# A minibinder against a Planctomycetota amidohydrolase

The binder covered a helical surface on an amidohydrolase from a Planctomycetota bacterium. Alanine, methionine and aromatic side chains made up much of this patch, with polar and charged groups among and around them.

Target sequence, possibly one domain of the protein: MTAESDDPKAILDRAAPQLAHLWMIRTFLKHAEEVQDHDDVLEVPRALFDAIRAAEPSMEAGDYTRALHKLRGKFPKVEAARDLYLARYREISDHTNHQMAALSLDAAVKALGEIISVKGTG

Starting binder, 68 residues: DDEDLSSIDHKLAIKIFKEGIKELEKKGVSKELIEKLKKGVKEYASGNYKYDFSELFQLMEYILKYYN

Predicted complex (target, then binder):
């Protein structure tokens, strides 16, 4: 294991494509007309927004340890949002956008979790 | 509506998607798929959220699977 694999900036650099992916999914869901009448589903884009925005002030300040800490703290709610959308997307719409957004969300959250997880020495 | 279009997060996401498409071009992915992905990014960037993003979502899923 190299010092680079524990470096918060390196971790956040690896996370950036996943965060971009999540931001796209968040923006799609926030603006999807078929979601607007499902208050529980609207919590999904809010959870994604909160996680991404929680890290941003620290990233802009160059405090990558704090940014990573903030992202890790929000991650359980991101996982819950993923689970909720996977359970509900077929009820919301038959459109392929929702089918692929669900698969994409699941993949992005799994990948982000692997990237930001606290690594054991074990 | 326009708040998301001007956000730093939106601009960064578009930059990352365009970089991903360039990497796929280097790998020899078909020109037809590349043009569909570029169209998807343009529609996302302009706020047309009713566009069919299925292939753009697949691009991001593919990249996430193989580059982490």
């Amino acid at each position: 294991m190299t010092a680079e694999s524990d470096d918060p900036k390196a971790i956040l650099d690896r996370a950036a494509p996943q965060l971009a992916h999540l931001w796209m999914i968040r923006t799609f869901l926030k603006h999807a007309e078929e979601v607007q009448d499902h208050d529980d589903v609207l919590e999904v884009p809010r959870a994604l927004f909160d996680a991404i925005r929680a890290a941003e002030p620290s990233m802009e300040a160059g405090d990558y340890t704090r940014a990573l800490h903030k992202l890790r703290g929000k991650f359980p709610k991101v996982e819950a949002a993923r689970d909720l959308y996977l359970a509900r997307y077929r009820e919301i719409s038959d459109h392929t956008n929702h089918q692929m957004a669900a698969l994409s969300l699941d993949a992005a959250v799994k990948a982000l979790g692997e990237i930001i997880s606290v690594k054991g020495t074990g | 509506d326009d708040e998301d279009l001007s956000s730093i997060d939106h601009k960064l996401a578009i930059k990352i998607f365009k970089e991903g498409i360039k990497e796929l071009e280097k790998k020899g992915v078909s020109k037809e798929l590349i043009e569909k992905l570029k169209k998807g990014v343009k529609e996302y960037a302009s706020g047309n959220y009713k566009y069919d993003f299925s292939e753009l979502f697949q691009l991001m899923e593919y990249i996430l699977k193989y580059y982490n």

Each design was made by mutating the best binder so far, the incumbent, and was then compared with it. All structures and changes in binding described here were computed, and none was observed in an experiment.

## 1. I16V/L56A

There was reason to expect that I16V/L56A made binding much weaker. In the starting binder, I16 of helix 2 lay against target A16, P17 and A20, while L56 of helix 4 rested on target M24. The mutant could not be placed on the target with confidence. Both mutations shortened hydrophobic side chains, which may have left gaps in the interface.

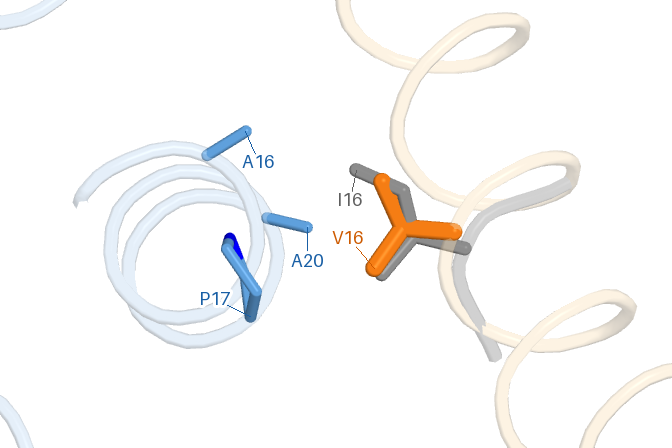
I16V near target A16, P17 and A20, with the old side chain in gray, the new one in orange and target residues in blue. These views use one predicted model apiece and draw its polar contacts as dashes; a bond that most other predictions lack is treated as absent in the text.

## 2. D1Y/E23I

Given D1Y/E23I, the design was expected to surpass the incumbent in binding. Binder D1 had only grazed target H31, and neither Y1 nor either residue at position 23 of helix 2 held a steady contact. Elsewhere, binder S7 met target W23 and binder L12 met target A16 and A20, while binder D9 lost its salt bridge to target R53. Any benefit seemed indirect, perhaps from shedding two negative charges. This design became the incumbent.

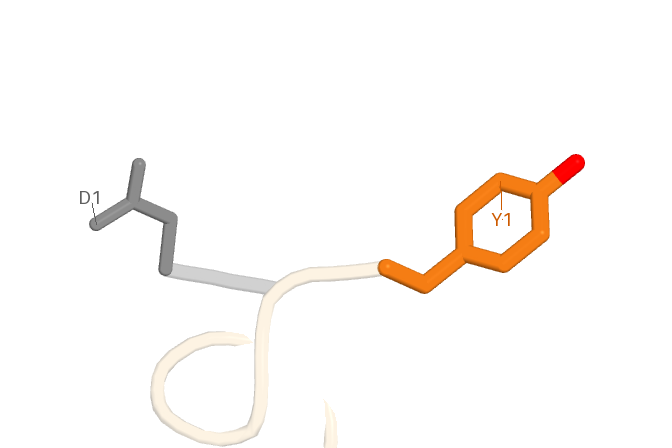
D1Y, with the old binder laid onto the new pose and no target residue close enough to draw.

## 3. M60Y/I63V

Predicted affinity rose following M60Y/I63V, both in helix 4. Binder M60 had leaned on target H21 alone, whereas Y60 spread across target P17, A20 and H21 and hydrogen-bonded to the backbone of P17 and H21. Tyrosine offers both a broad ring and a hydroxyl, making it a plausible contributor, although it was not tested alone. Binder position 63 had no stable contact before or after. Both mutations were carried forward.

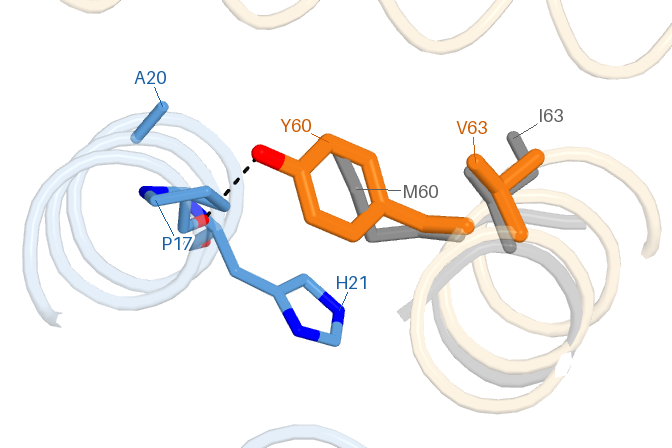
M60Y/I63V with target P17, A20 and H21.

## 4. Q58L/L64K

Engineered into the incumbent, Q58L/L64K loosened modelled binding. In helix 4, binder Q58 had packed against target M100, which L58 hardly reached. Binder L64 had brushed target P17, Q18 and H21, and K64 kept none of these contacts. The greater hydrophobicity of leucine at position 58 apparently brought no better fit, and lysine may have favored solvent. The incumbent stayed.

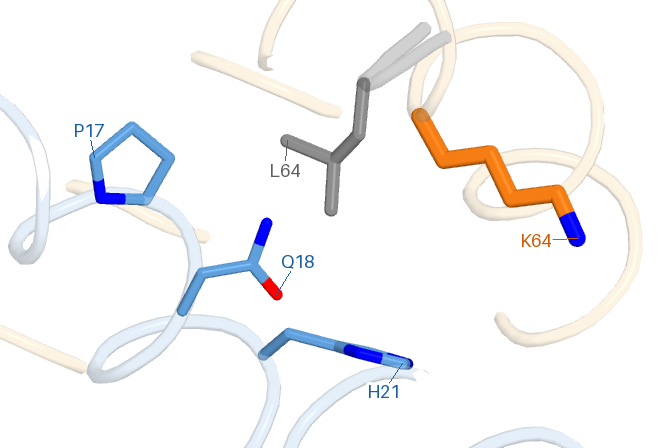
L64K beside target P17, Q18 and H21.

## 5. S7I/D9V

S7I/D9V was expected to make binding neither appreciably stronger nor weaker. Binder I7, in a loop, kept the serine's contact with target W23 and also reached target E56. V9 in helix 2 added target L19 to the aspartate's contacts with A20 and W23. Losses elsewhere may have offset this extra nonpolar packing: binder E3 gave up a salt bridge to target R53, and binder L56 left target M24. Neither mutation was kept.

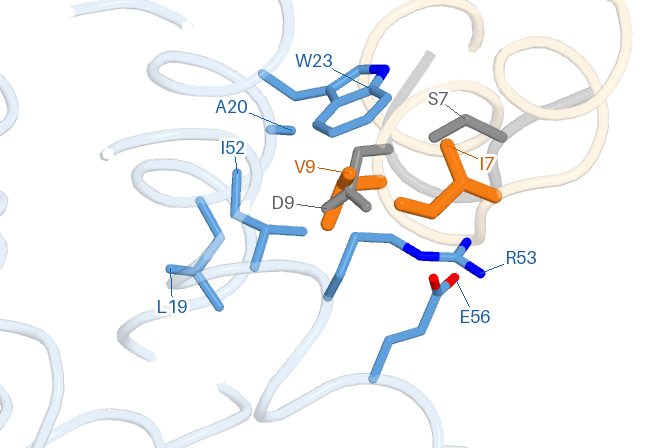
S7I/D9V with target L19, A20, W23, I52, R53 and E56.

## 6. Y1S/D9R

With Y1S/D9R, the design was predicted to bind better than the incumbent. Binder S1 skimmed target H31, where Y1 had made no lasting contact. R9 lay across target L19, A20 and W23, and binder E61 gained a hydrogen bond to target H21. Arginine's long chain can cover nonpolar surface while its charge stays exposed. Valine had reached the same residues in design 5, however, so that packing alone did not explain the result. This became the new incumbent.

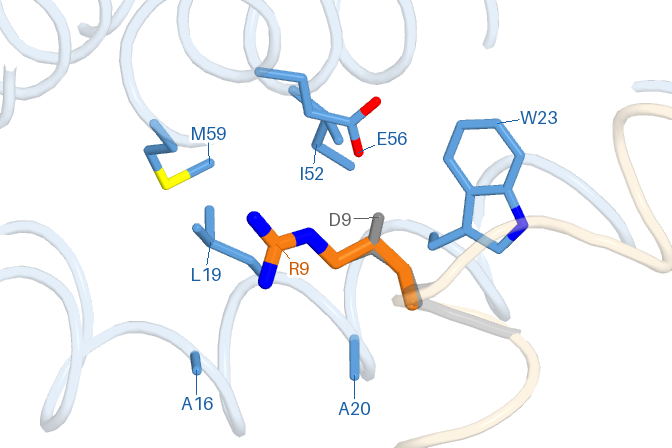
D9R among target A16, L19, A20, W23, I52, E56 and M59.

## 7. L56R/Q58M

Computed affinity fell sharply following L56R/Q58M. These helix 4 positions had contacted two target methionines, with binder L56 on M24 and binder Q58 on M100. No reliable bound arrangement emerged for the mutant. A charged arginine would be costly to bury against M24, though Q58M may also have contributed. The incumbent was retained.

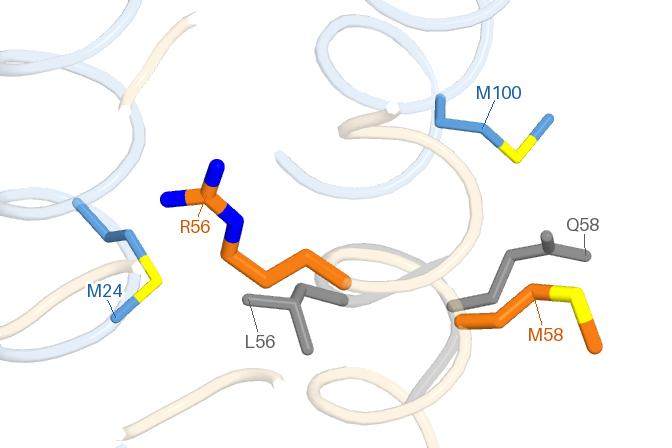
L56R/Q58M next to target M24 and M100.

## 8. I16K/E61D

Introducing I16K/E61D greatly loosened predicted binding. Binder I16 had rested on target P17, but K16 met A20 instead. Binder E61 in helix 4 had hydrogen-bonded to target H21 and packed against H21 and S104, while D61 only grazed target A107. Aspartate kept the charge but was probably too short to do the same job. Binder S7 also left target W23, and binder R9 left target L19 and A20. The pair was dropped.

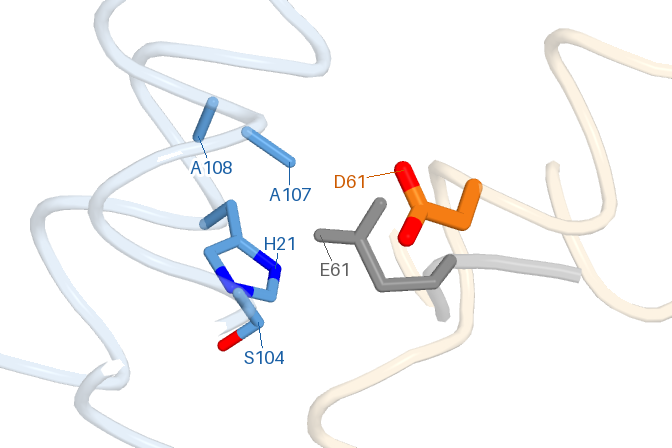
E61D with target H21, S104, A107 and A108.

## 9. R9D/Y60M

There was reason to expect that R9D/Y60M, which restored two starting residues, left binding about the same. Binder D9 kept only target W23, and binder M60 kept only target H21, without the tyrosine's hydrogen bonds. Binder E61 lost its bond to H21 too, while binder L64 regained target P17. The contacts did not explain why these losses were tolerated, and the result cautioned against crediting R9 or Y60 with the earlier gains. The incumbent kept both.

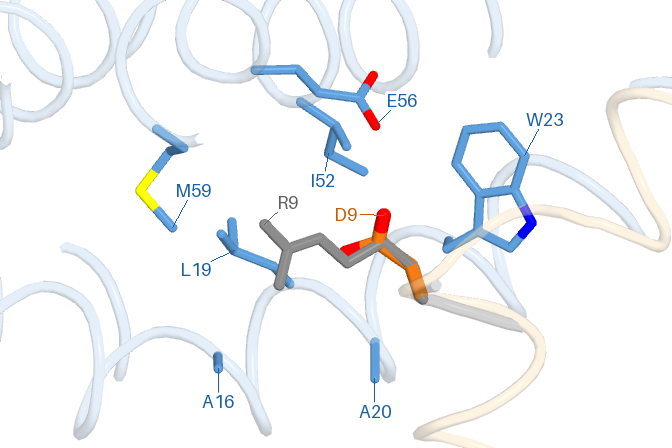
R9D among target A16, L19, A20, W23, I52, E56 and M59.

## 10. D52E/F53L

Given D52E/F53L, the design was expected to fall far short of the incumbent in binding. In the loop before helix 4, binder position 52 made only glancing contact with target N97 in either form. Binder F53 had covered target M24, whereas L53 turned to target F28 and bonded through its backbone to N97. Binder L56 also lost M24, and binder E61 lost its hydrogen bond to target H21. Uncovering the methionine was a plausible cost. The incumbent stood.

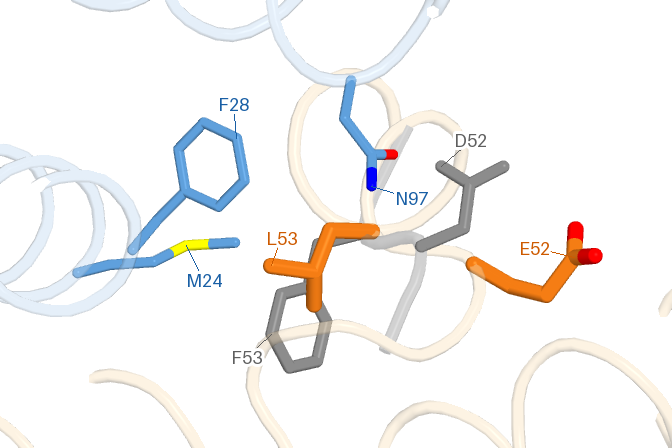
D52E/F53L with target M24, F28 and N97.

## 11. L56F/F57V

Relative to the incumbent, modelled affinity dropped steeply following L56F/F57V. Binder L56 had touched target M24, and binder F57 had nestled among target M24, I25, F28, M100 and A101. The mutant had no dependable pose. Valine probably could not fill the space of the ring, and a phenylalanine one position earlier would point elsewhere on helix 4 and might crowd its neighbors. Neither mutation was adopted.

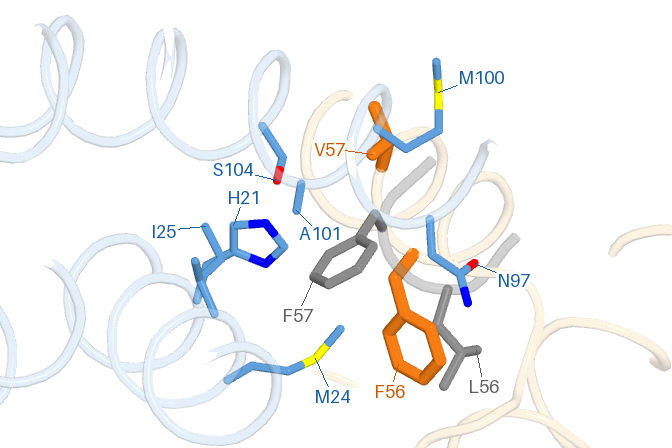
L56F/F57V with target H21, M24, I25, N97, M100, A101 and S104.

## 12. S54P/Y60A

Built into the incumbent, S54P/Y60A severely weakened predicted binding. Binder S54, at the start of helix 4, had sat against target T96 and hydrogen-bonded to the backbone of target N97. Binder Y60 had covered target P17, A20 and H21. How the mutant would dock remained uncertain. Proline lacks the serine hydroxyl and alanine leaves almost nothing of a tyrosine, so either could have been responsible. The incumbent was unchanged.

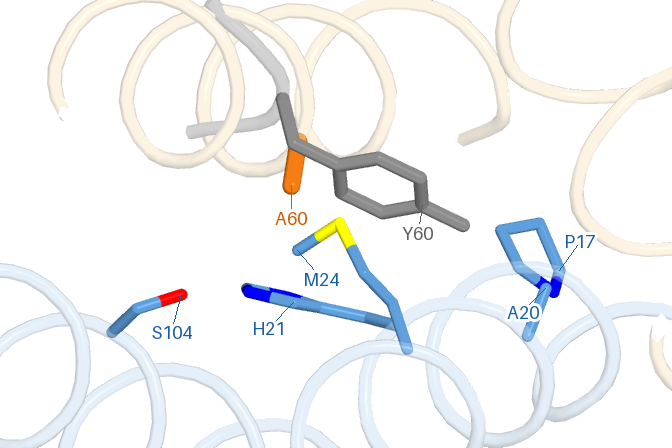
Y60A near target P17, A20, H21, M24 and S104.

## 13. I16P/Y60L

I16P/Y60L was expected to make binding far weaker. Binder P16 lost the isoleucine's contact with target P17 and scarcely touched A20. Binder L60 packed on target H21 and M24 without the tyrosine's hydrogen bonds, and binder S7 and R9 lost contacts around target L19, A20 and W23. Since design 9 had tolerated losing the tyrosine, a proline distorting helix 2 was a likely cause, though it was not isolated. The design was set aside.

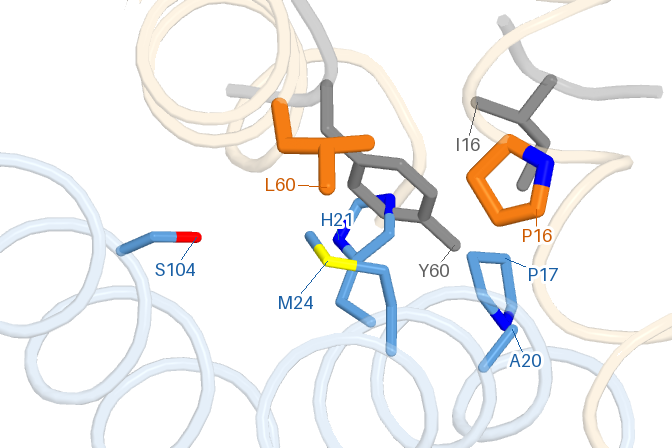
I16P/Y60L with target P17, A20, H21, M24 and S104.

## 14. F17E/F53L

With F17E/F53L, predicted binding fell well below that of the incumbent. Binder F17 in helix 2 and binder F53 in the loop had both pressed on target M24, and the mutant yielded no trustworthy complex. Aromatic rings pair well with methionine. This design removed two of them and introduced a carboxylate, which probably suited that nonpolar spot poorly. The incumbent remained.

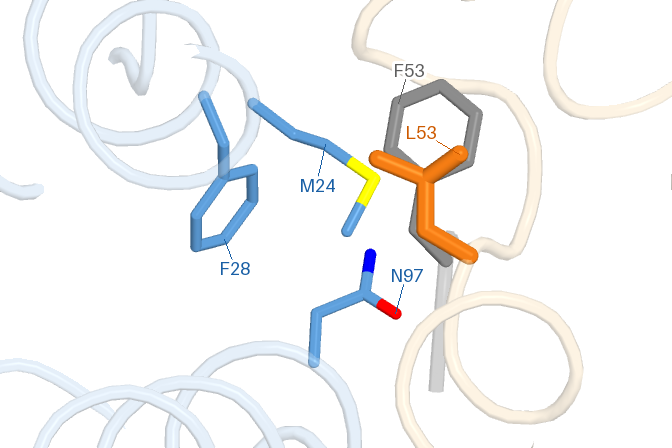
F53L beside target M24, F28 and N97.

## 15. F17W/Y60I

Computed affinity decreased greatly following F17W/Y60I. Binder W17 still contacted target M24, as the phenylalanine had, while binder I60 retained only target H21 and made no hydrogen bonds. Binder S7 left target W23, and binder R9 left target L19 and A20. The larger indole may have displaced helix 2, or the β-branched isoleucine may have fitted worse than tyrosine or methionine. Neither mutation was carried forward.

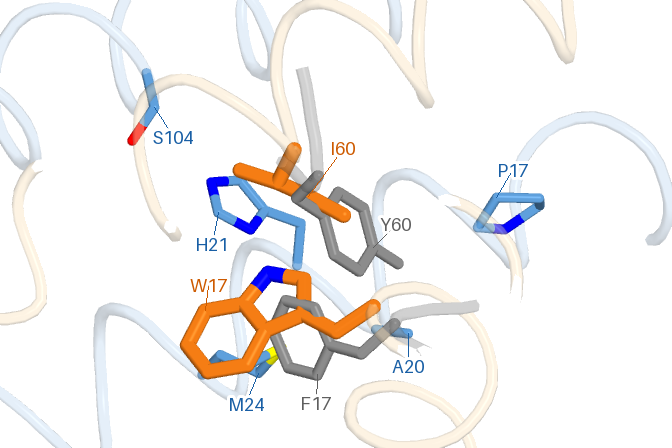
F17W/Y60I with target P17, A20, H21, M24 and S104.

## 16. F17D/Y49R

Placed in the incumbent, F17D/Y49R loosened modelled binding by a wide margin. Binder F17 had lain on target M24, and binder Y49, in a loop, on target T27 and H31. No convincing pose was found for the mutant. Both rings gave way to charged groups, and aspartate beside M24 probably posed the same problem as glutamate in design 14. The share due to Y49R was unknown, and the incumbent stayed.

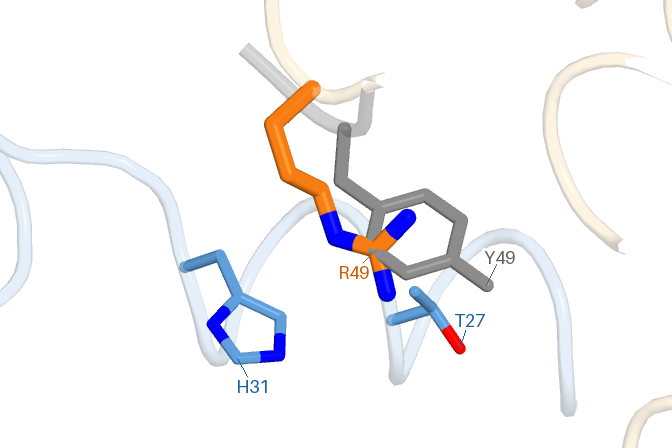
Y49R next to target T27 and H31.

## 17. S1H/F57I

There was reason to expect that S1H/F57I made binding weaker. Binder H1 lost the serine's faint contact with target H31. Binder I57 kept target M24 and M100 and added H21 and S104, but no longer reached I25, F28 or A101. Binder F53 picked up target I25 and F28, perhaps compensating in part, while binder S54 lost its hydrogen bond to the backbone of target N97. Isoleucine seemed an incomplete substitute for the ring, and the pair was not kept.

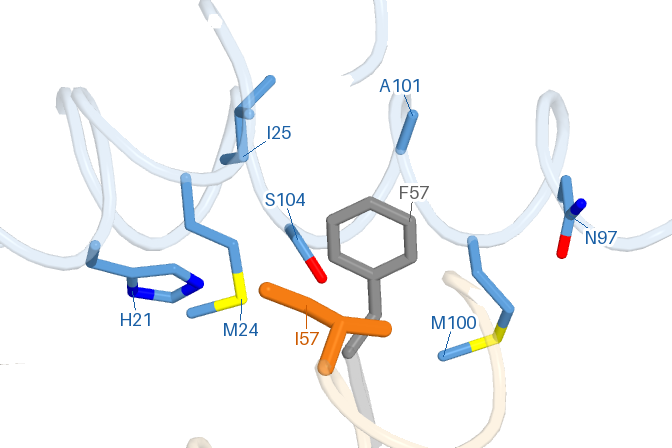
F57I among target H21, M24, I25, N97, M100, A101 and S104.

## 18. D52F/L64K

Given D52F/L64K, the design was expected to bind far less well than the incumbent. Binder D52 had only brushed target N97, and binder L64 had been similarly loose against target P17, Q18 and H21. The mutant's placement was unreliable, which such light contacts did not explain. L64K had accompanied a smaller predicted loss in design 4, so D52F may have added damage, perhaps by unsettling the loop before helix 4. The incumbent held.

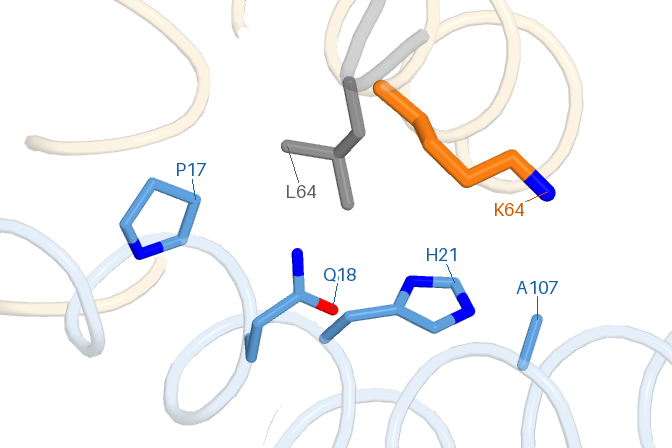
L64K with target P17, Q18, H21 and A107.

## The best design

Design 6 was the best overall and was predicted to bind far better than the starting binder, with a confidently modelled interface. It differed from the start by D1S/D9R/E23I/M60Y/I63V.

Final sequence: SDEDLSSIRHKLAIKIFKEGIKILEKKGVSKELIEKLKKGVKEYASGNYKYDFSELFQLYEYVLKYYN

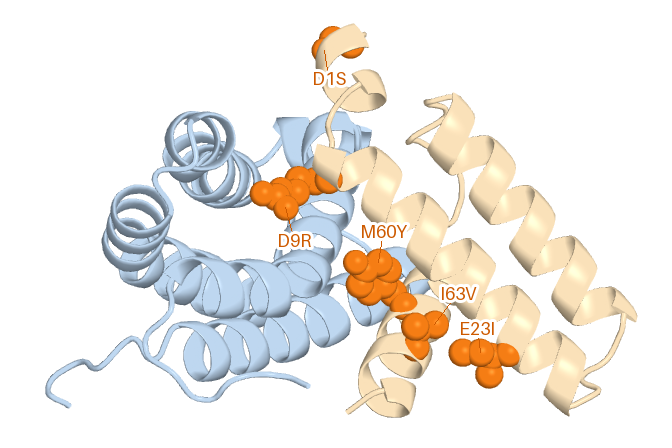
The whole final complex, with the target in pale blue, the binder in pale orange and side chains that differ from the start as orange spheres.

## What the predictions favored

The predictions favored a closely fitted hydrophobic cluster around target M24, formed by binder F17, Y44, F53, L56 and F57. F57 also reached target I25, F28, M100 and A101, and binder I16 covered target P17. Every design that changed binder position 16, 17, 53, 56 or 57 lost predicted affinity, although mutations always came in pairs and individual blame remained uncertain.

Around that cluster, the favored arrangement had a small hydrogen-bonding residue at binder position 54 for the backbone of target N97, and the reach of glutamate at position 61 for target H21. Binder Y49 lay on target T27 and H31, and salt bridges joined binder D4 to target R26 and binder K50 to target E33. Binder position 60 accommodated tyrosine or methionine against target H21, while position 9 accepted arginine, valine or aspartate near target W23.

The predictions argued against charged residues in the hydrophobic cluster, against shrinking or enlarging its side chains, and against proline in helix 2 or lysine at binder position 64. They favored keeping that center intact and varying the positions around its edge.